Tuning an antibody against a bacterial lipoprotein

The target is a lipoprotein from Gammaproteobacteria.

Target sequence: MKKLLAVCVIGLASFLSGCGDDGIYGSYVNKQYGVKLDVQKDVIKFRDSVFTVKEWDESKKPVYIARTQNKDLGSWTFKIEKVKQGVVYQGAVFEKD

Starting antibody Fv, with VH and VL each numbered sequentially: VH: QVQLVQSGAEVKKPGSSVKVSCKASGYTITNYGMSWVRQAPGQGLEWIGGILPLFGTTNYNAKFQGRVTITVDKSTTTAYMELSSLRSEDTAVYFCARNLIPDEDAPMDVWGQGTTVTVSS VL: DIQMTQSPSSLSASVGDRVTITCKASQSISDELAWYQQKPGKAPKFLIYAASNRASGVPDRFSGSGSGTDFTLTISSLQPEDFATYFCQQYYDFPLTFGQGTKLEIK

Backbone model:
Amino acid sequence: MKKLLAVCVIGLASFLSGCGDDGIYGSYVNKQYGVKLDVQKDVIKFRDSVFTVKEWDESKKPVYIARTQNKDLGSWTFKIEKVKQGVVYQGAVFEKD
Amino acid sequence: QVQLVQSGAEVKKPGSSVKVSCKASGYTITNYGMSWVRQAPGQGLEWIGGILPLFGTTNYNAKFQGRVTITVDKSTTTAYMELSSLRSEDTAVYFCARNLIPDEDAPMDVWGQGTTVTVSS
Amino acid sequence: DIQMTQSPSSLSASVGDRVTITCKASQSISDELAWYQQKPGKAPKFLIYAASNRASGVPDRFSGSGSGTDFTLTISSLQPEDFATYFCQQYYDFPLTFGQGTKLEIK
């Protein structure tokens, strides 16, 4: 986190070449209901389920789209919006943990 | 036994509103989404919208935006769909259906029996 | 909106026939497609999800295939109880949309 912010602040040329968003990887919680969302490059964990990420579509920032696979459900698409407080998923705010 | 039981048939005049209930039993409602789907006589299925009971967040088909309100009472495990400014074209069978996971963007694995709403002068 | 187009709109078949119904999406939906069976006066019955996974209790004569834009429901040996209307449905993006239906009638 701190390294990424320092790189973006220092590297103006990096900003022009795509350094402007620190991504959405992290652990998040909806504080109202205690619901956890863990977003990593290769896996998303939501509530009690684990989803293997097959592909990220980052072309519609601040929305990140993950095509995933779950052993019971097959393919599943996550649409996660990066916001100041953390992320929005399913219309609920999940703050960085 | 997972079950969705809907309120009875309604006959309405144009310009009025209807509110259909859907009582859920046999499962934890916050673990699933809930959708509303309608079917006009002799026609196909049309998604109206849905709700995630855990968060109370909704998504509506733009066709119904401004005329539909979907809610859930978690204490009674009952979902509601209210459609206002009724027209004859709103004559249909209205179904509630549980979405397979806690997401409205999901298939519907359990369906209510349907509620017939007839809108006529 | 993602449009779902089924083919054919209706067909007649005999008990024991192999029946194929297709569904085409207006854009790629990966495999996020479900199939439903509906008999007159009844709610739809969940048949298939993720294009190819049978729901619990669905006979193995029902199979689904496809990904991207083109999907198929196959009934390998038609039974009397299979005469119904079949709907595909995408759940890739809002609004959720259904195909117009395929009515399967006895010949």

Every structure and binding outcome here is a prediction from a modelled interface, not a measurement.

1. The first candidate carries VL Ala50Gly, removing a CDR-L2 methyl group that grazes target Leu73 and Gly74. Computed binding is essentially unchanged, so the starting design remains the incumbent. Glycine makes no lasting contact, and VH Pro102 slips off target Arg47. The methyl group probably contributes little.

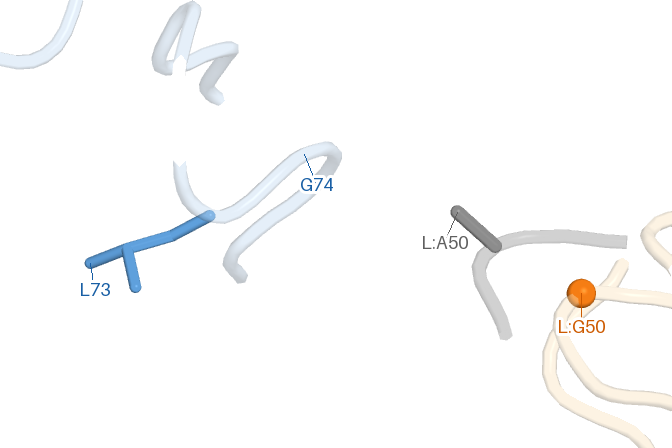
VL Ala50Gly, with the old side chain in gray, the new residue in orange and target Leu73 and Gly74 in blue. Throughout, dashed lines are the polar contacts of just the one model drawn; the description keeps to bonds found in a majority of the models.

2. VH Pro102Phe replaces a CDR-H3 proline that rests against target Arg47 and hydrogen-bonds through its backbone to target Gln90. The mutation is expected to enhance affinity, and this candidate becomes the incumbent. Phenylalanine keeps those interactions and adds packing against target Phe46 and Gln90, while VL Ser30 and Asp31 gain hydrogen bonds to target Ser75. The larger ring likely covers surface that proline cannot reach.

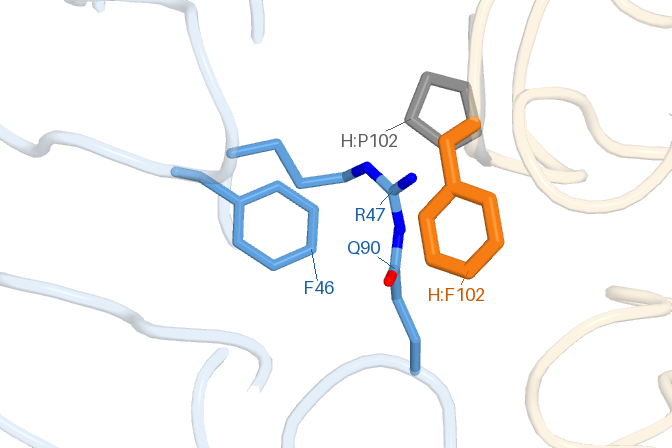
VH Pro102Phe beside target Phe46, Arg47 and Gln90.

3. In CDR-L1, VL Glu32Ile changes a glutamate that lies against target Ser75 and Trp76 and hydrogen-bonds to the side chain and backbone of target Thr77. Computed binding goes down. Isoleucine only brushes target Ser75 and Thr77, and neighbouring VL hydrogen bonds disappear too. A hydrocarbon side chain apparently cannot sustain this polar network.

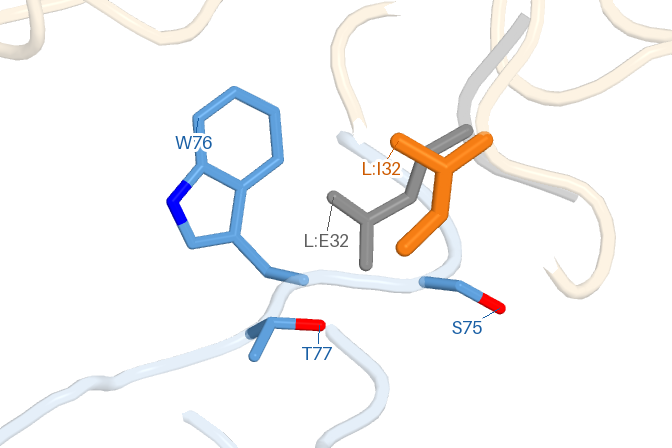
VL Glu32Ile with target Ser75, Trp76 and Thr77.

4. VH Asp105Phe puts an aromatic ring at a CDR-H3 position in faint contact with target Trp76 and Lys79. Predicted affinity holds level, and the incumbent stays. The ring settles against target Lys79, but that extra packing seems to bring no net benefit.

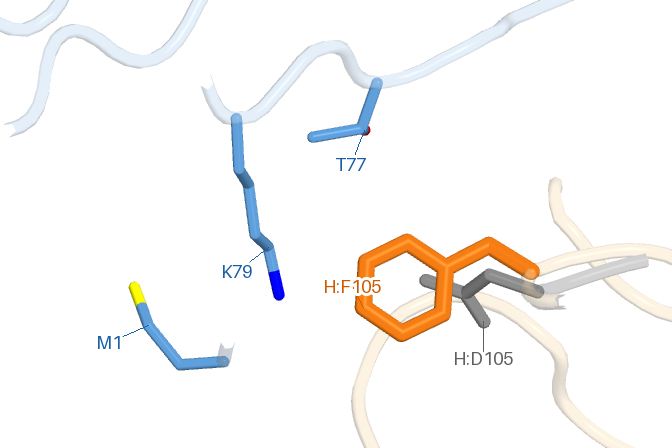
VH Asp105Phe near target Met1, Thr77 and Lys79.

5. VL Tyr92Asp alters a CDR-L3 tyrosine that hydrogen-bonds to target Arg67 and, through its backbone, to target Lys79. The modelled interface neither improves nor deteriorates, so tyrosine is retained. Aspartate forms a salt bridge with Arg67, but the Lys79 bond is lost, as is the bond from VL Ser30 to target Ser75. Gains and losses plausibly cancel.

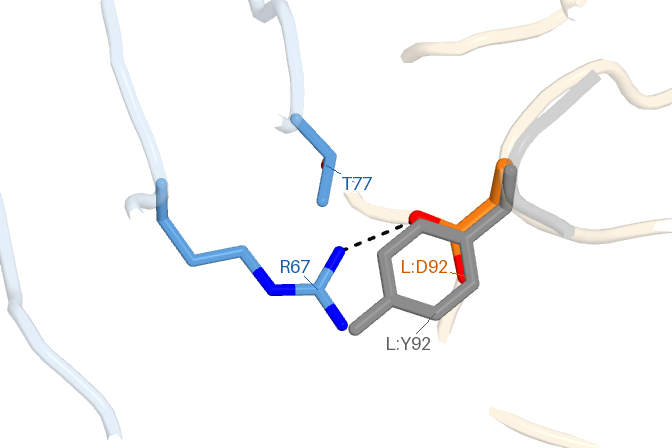
VL Tyr92Asp alongside target Arg67 and Thr77.

6. The framework mutation VL Tyr49Thr shortens a residue that leans on target Leu73 and hydrogen-bonds to the backbone of target Asp72. It is predicted to diminish binding. Threonine loses the hydrogen bond and scarcely reaches Leu73. It still has a hydroxyl, but presumably lacks the length to deliver it to the target.

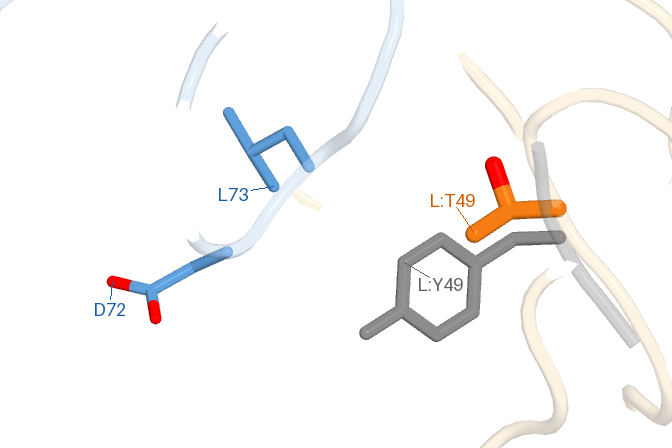
VL Tyr49Thr with target Asp72 and Leu73.

7. This candidate combines VH Asp103Ser and VH Ala106Gly. Both original residues sit against target Trp76, and the aspartate also hydrogen-bonds to it. Computed binding stays about the same, and neither mutation is kept. Serine touches Trp76 and bonds to target Gln90, while glycine nearly loses Trp76 and VH Phe102 lets go of Gln90. The loop appears to be trading contacts, though the individual effects cannot be separated.

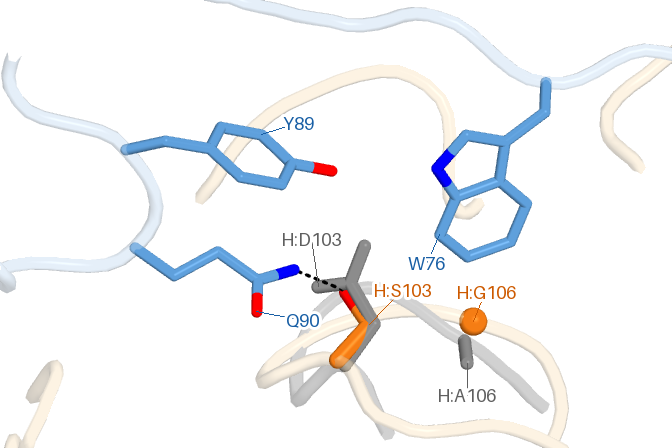
VH Asp103Ser and Ala106Gly near target Trp76, Tyr89 and Gln90.

8. VH Leu52Gly strips away a CDR-H2 side chain that presses against target Gln90. The modelled interface deteriorates sharply. No reliable binding arrangement emerges, so the new contacts are unknown. Lost packing and a more flexible loop are possible causes.

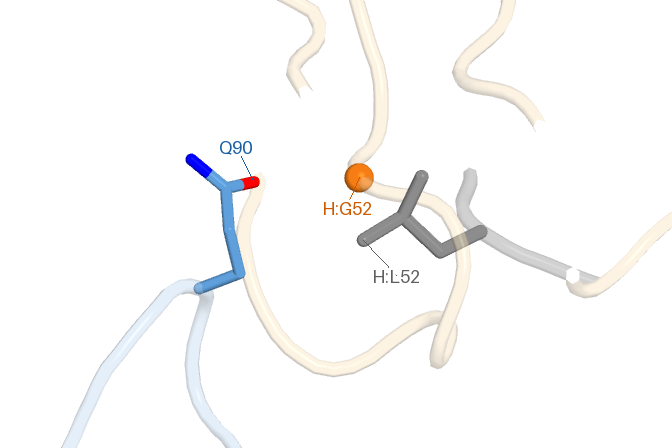
VH Leu52Gly and target Gln90.

9. VH Glu104Trp swaps out a CDR-H3 glutamate that has no persistent contact with the target. Computed binding goes up, making this the incumbent, with VH Phe102 carried along. Tryptophan lies against target Gln90, suggesting that a large, uncharged side chain turns an idle position into useful contact surface.

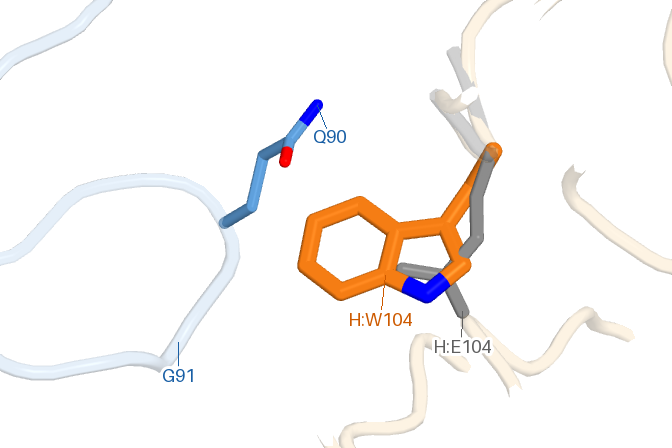
VH Glu104Trp beside target Gln90 and Gly91.

10. In CDR-H2, VH Leu54Tyr enlarges a residue that nestles against target Tyr33. The mutation is expected to reduce affinity greatly. Yet tyrosine keeps that packing, adds backbone-mediated hydrogen bonds with Tyr33 and reaches target Val35. These contacts do not explain the drop.

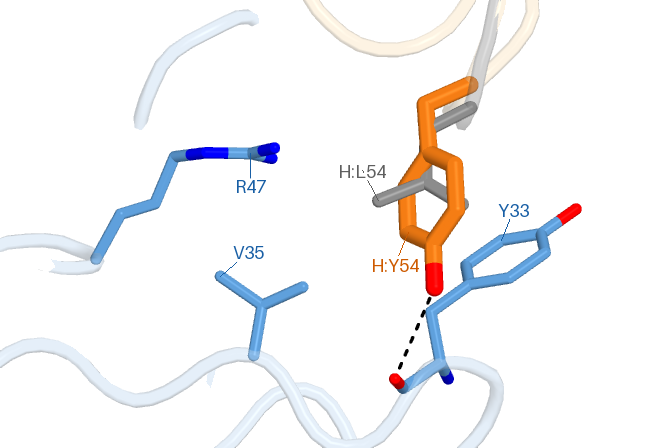
VH Leu54Tyr with target Tyr33, Val35 and Arg47.

11. VH Asn31Asp and VH Asp103Ala arrive together. The CDR-H1 asparagine hydrogen-bonds to target Arg47, and the CDR-H3 aspartate rests on target Trp76. The pair is predicted to boost binding, and both join the incumbent. VH Asp31 now forms a salt bridge with Arg47, while alanine keeps the Trp76 contact. Target Gln90 changes partners, leaving VH Phe55 and Phe102 and hydrogen-bonding to VH Asp105 and the VH Trp104 backbone. Charge pairing, removal of an acid beside an aromatic ring, or this rearrangement could be responsible, but neither mutation is tested alone.

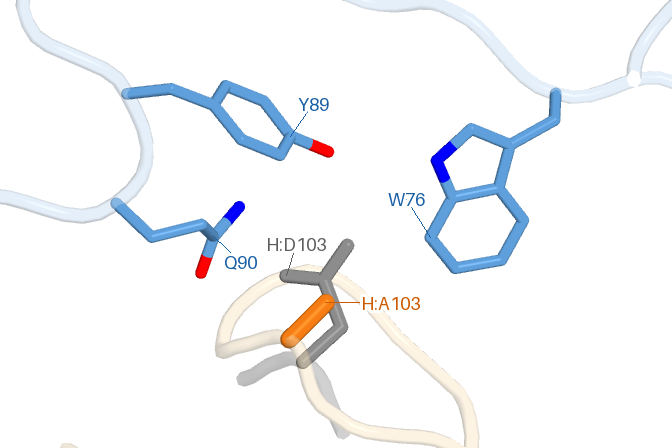
VH Asp103Ala near target Trp76, Tyr89 and Gln90.

12. This candidate pairs VH Leu52Gln, at a residue touching target Gln90, with VL Asp93Arg, at one touching target Lys79. Together they are expected to hurt binding. The new glutamine only skims Gln90, and the arginine finds no stable partner. Looser packing or a positive charge close to Lys79 might be to blame, or both.

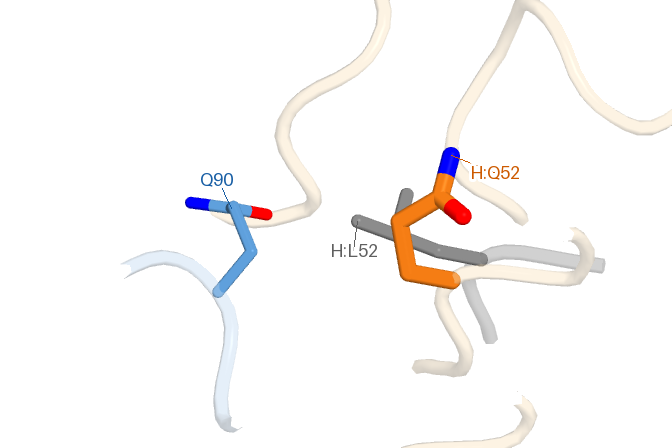
VH Leu52Gln and target Gln90.

13. VH Ile101Leu moves a methyl branch in a CDR-H3 side chain seated against target Leu73 and Trp76. The modelled interface deteriorates. Leucine touches the same residues, but VH Trp104 and Asp105 lose their hydrogen bonds to target Gln90. Isoleucine's shape may help position the rest of the loop.

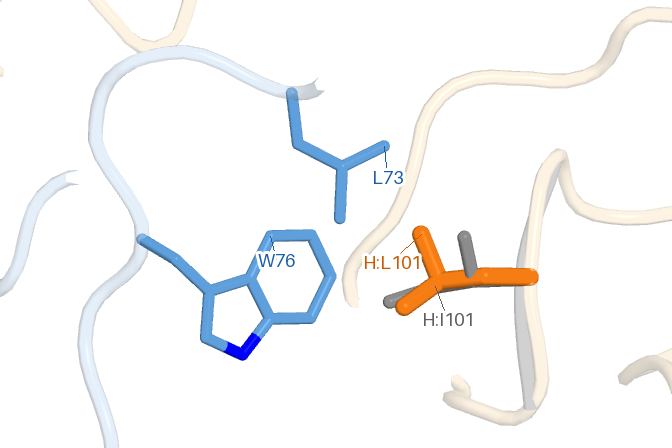
VH Ile101Leu beside target Leu73 and Trp76.

14. VH Phe55Tyr adds a hydroxyl to a CDR-H2 ring surrounded by target Asn30, Tyr33, Val35, Ala92 and Phe94. Computed binding goes down. Of those partners, tyrosine retains only Tyr33 and Ala92, and the hydrogen bonding of target Gln90 shifts from VH Trp104 and Asp105 back to VH Phe102. This largely nonpolar pocket probably accommodates the hydroxyl poorly.

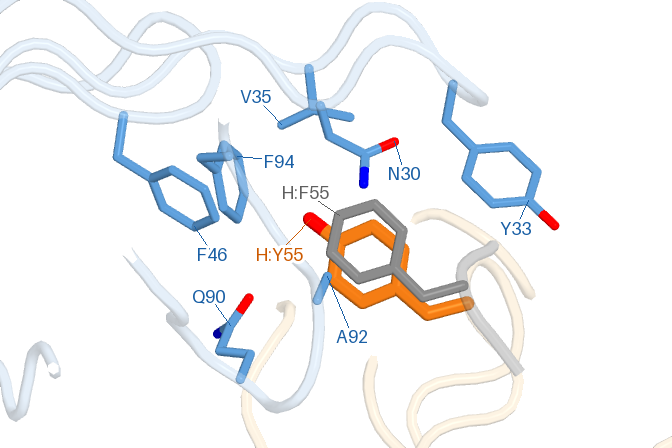
VH Phe55Tyr among target Asn30, Tyr33, Val35, Ala92 and Phe94.

15. VH Trp104Met replaces a residue that now covers target Gln90 and Gly91 and bonds to Gln90 through its backbone. Little change in affinity is expected, and tryptophan stays. Methionine gives up Gly91 but preserves both the packing and the bond at Gln90, so an aromatic ring seems unnecessary here.

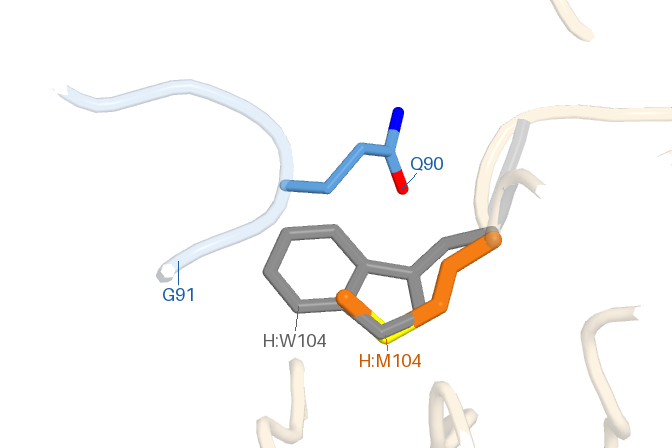
VH Trp104Met with target Gln90 and Gly91.

16. VH Trp104Pro changes the same tryptophan, with its packing on target Gln90 and Gly91 and its backbone bond to Gln90. This is predicted to diminish binding severely. Proline still touches Gln90, but the backbone bond disappears, along with the one from VH Asp105. Proline has no amide hydrogen and restricts backbone geometry, either of which could explain the difference from methionine.

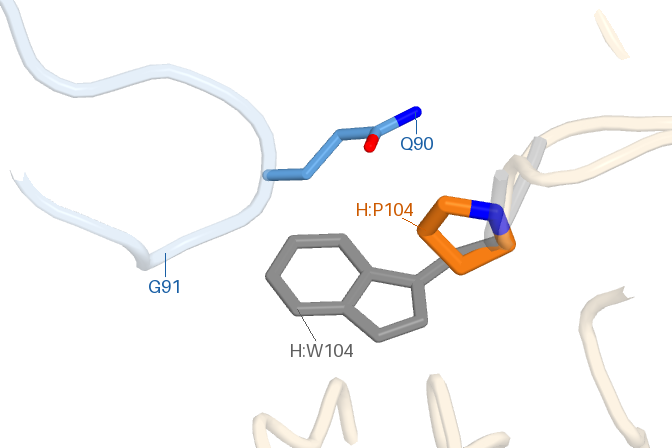
VH Trp104Pro with target Gln90 and Gly91.

17. VH Leu54Tyr returns on the current incumbent, where leucine both contacts target Tyr33 and bonds to it through the backbone. Computed binding again goes down steeply. Tyrosine bonds to the Tyr33 backbone and lies against target Tyr33 and Val35, while VH Phe55 loses Val35 and VH Trp104 and Asp105 lose their bonds to target Gln90. Crowding is conceivable, but candidate 10 fares poorly without those losses, so the cause remains uncertain.

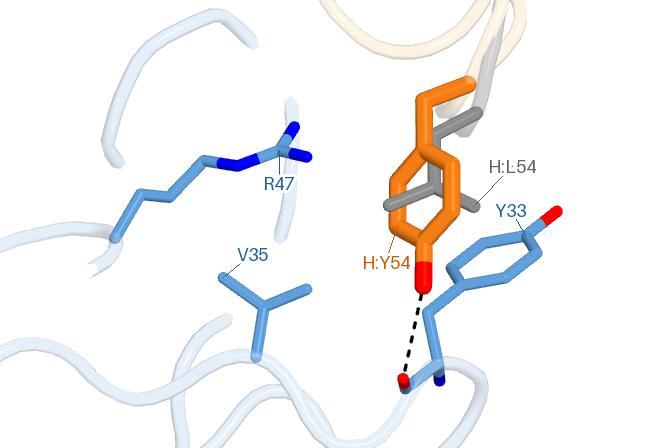
VH Leu54Tyr near target Tyr33, Val35 and Arg47.

18. VL Asp31Thr removes the charge from a CDR-L1 residue that hydrogen-bonds to target Ser75. Predicted binding is about the same, and the incumbent stands. Threonine also bonds to Ser75, suggesting that a polar group is enough at this position.

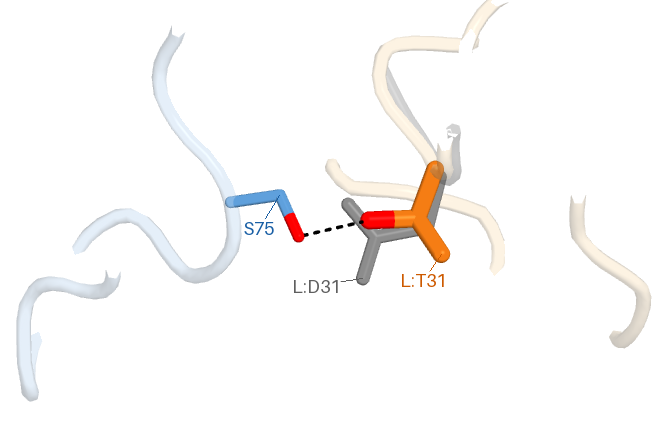
VL Asp31Thr beside target Ser75.

The best design overall is candidate 11, which carries VH Asn31Asp, Pro102Phe, Asp103Ala and Glu104Trp with an unchanged VL. Together these mutations are expected to enhance affinity greatly over the start, and the interface is modelled with confidence.

Final sequence: VH: QVQLVQSGAEVKKPGSSVKVSCKASGYTITDYGMSWVRQAPGQGLEWIGGILPLFGTTNYNAKFQGRVTITVDKSTTTAYMELSSLRSEDTAVYFCARNLIFAWDAPMDVWGQGTTVTVSS VL: DIQMTQSPSSLSASVGDRVTITCKASQSISDELAWYQQKPGKAPKFLIYAASNRASGVPDRFSGSGSGTDFTLTISSLQPEDFATYFCQQYYDFPLTFGQGTKLEIK

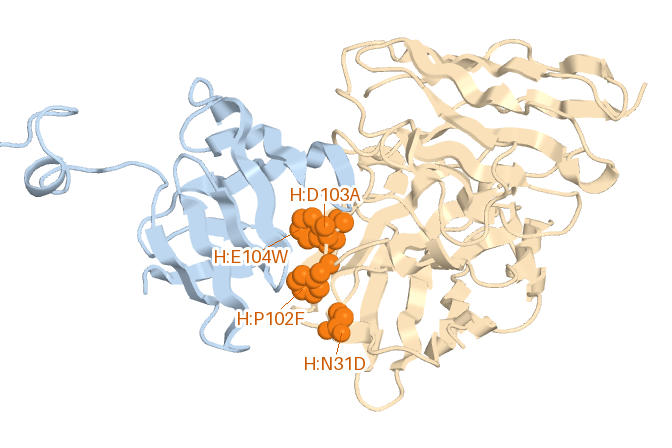
The whole final complex, with the target in pale blue, the binder in pale orange and the side chains that differ from the start as orange spheres.

Against this target, the predictions favor closely fitted nonpolar side chains on VH. In CDR-H2, that means Phe55 in the pocket around target Tyr33, Val35 and Phe94, with leucines at VH 52 and 54. In CDR-H3, it means Ile101 against target Leu73 and Trp76, VH Phe102 against target Phe46 and Arg47, and tryptophan or methionine at VH 104 over target Gln90. Aspartate at VH 31, facing target Arg47, is favored in combination with alanine at VH 103.

On VL, the predictions favor keeping hydrogen-bonding side chains with enough reach, especially Glu32 for target Thr77 and Tyr49 for the backbone of target Asp72. VL 31, 50 and 92 and VH 105 tolerate the substitutions tried. The changes to avoid most are glycine at VH 52, tyrosine at VH 54 and proline at VH 104, and even the conservative VH Ile101Leu and Phe55Tyr are expected to hurt.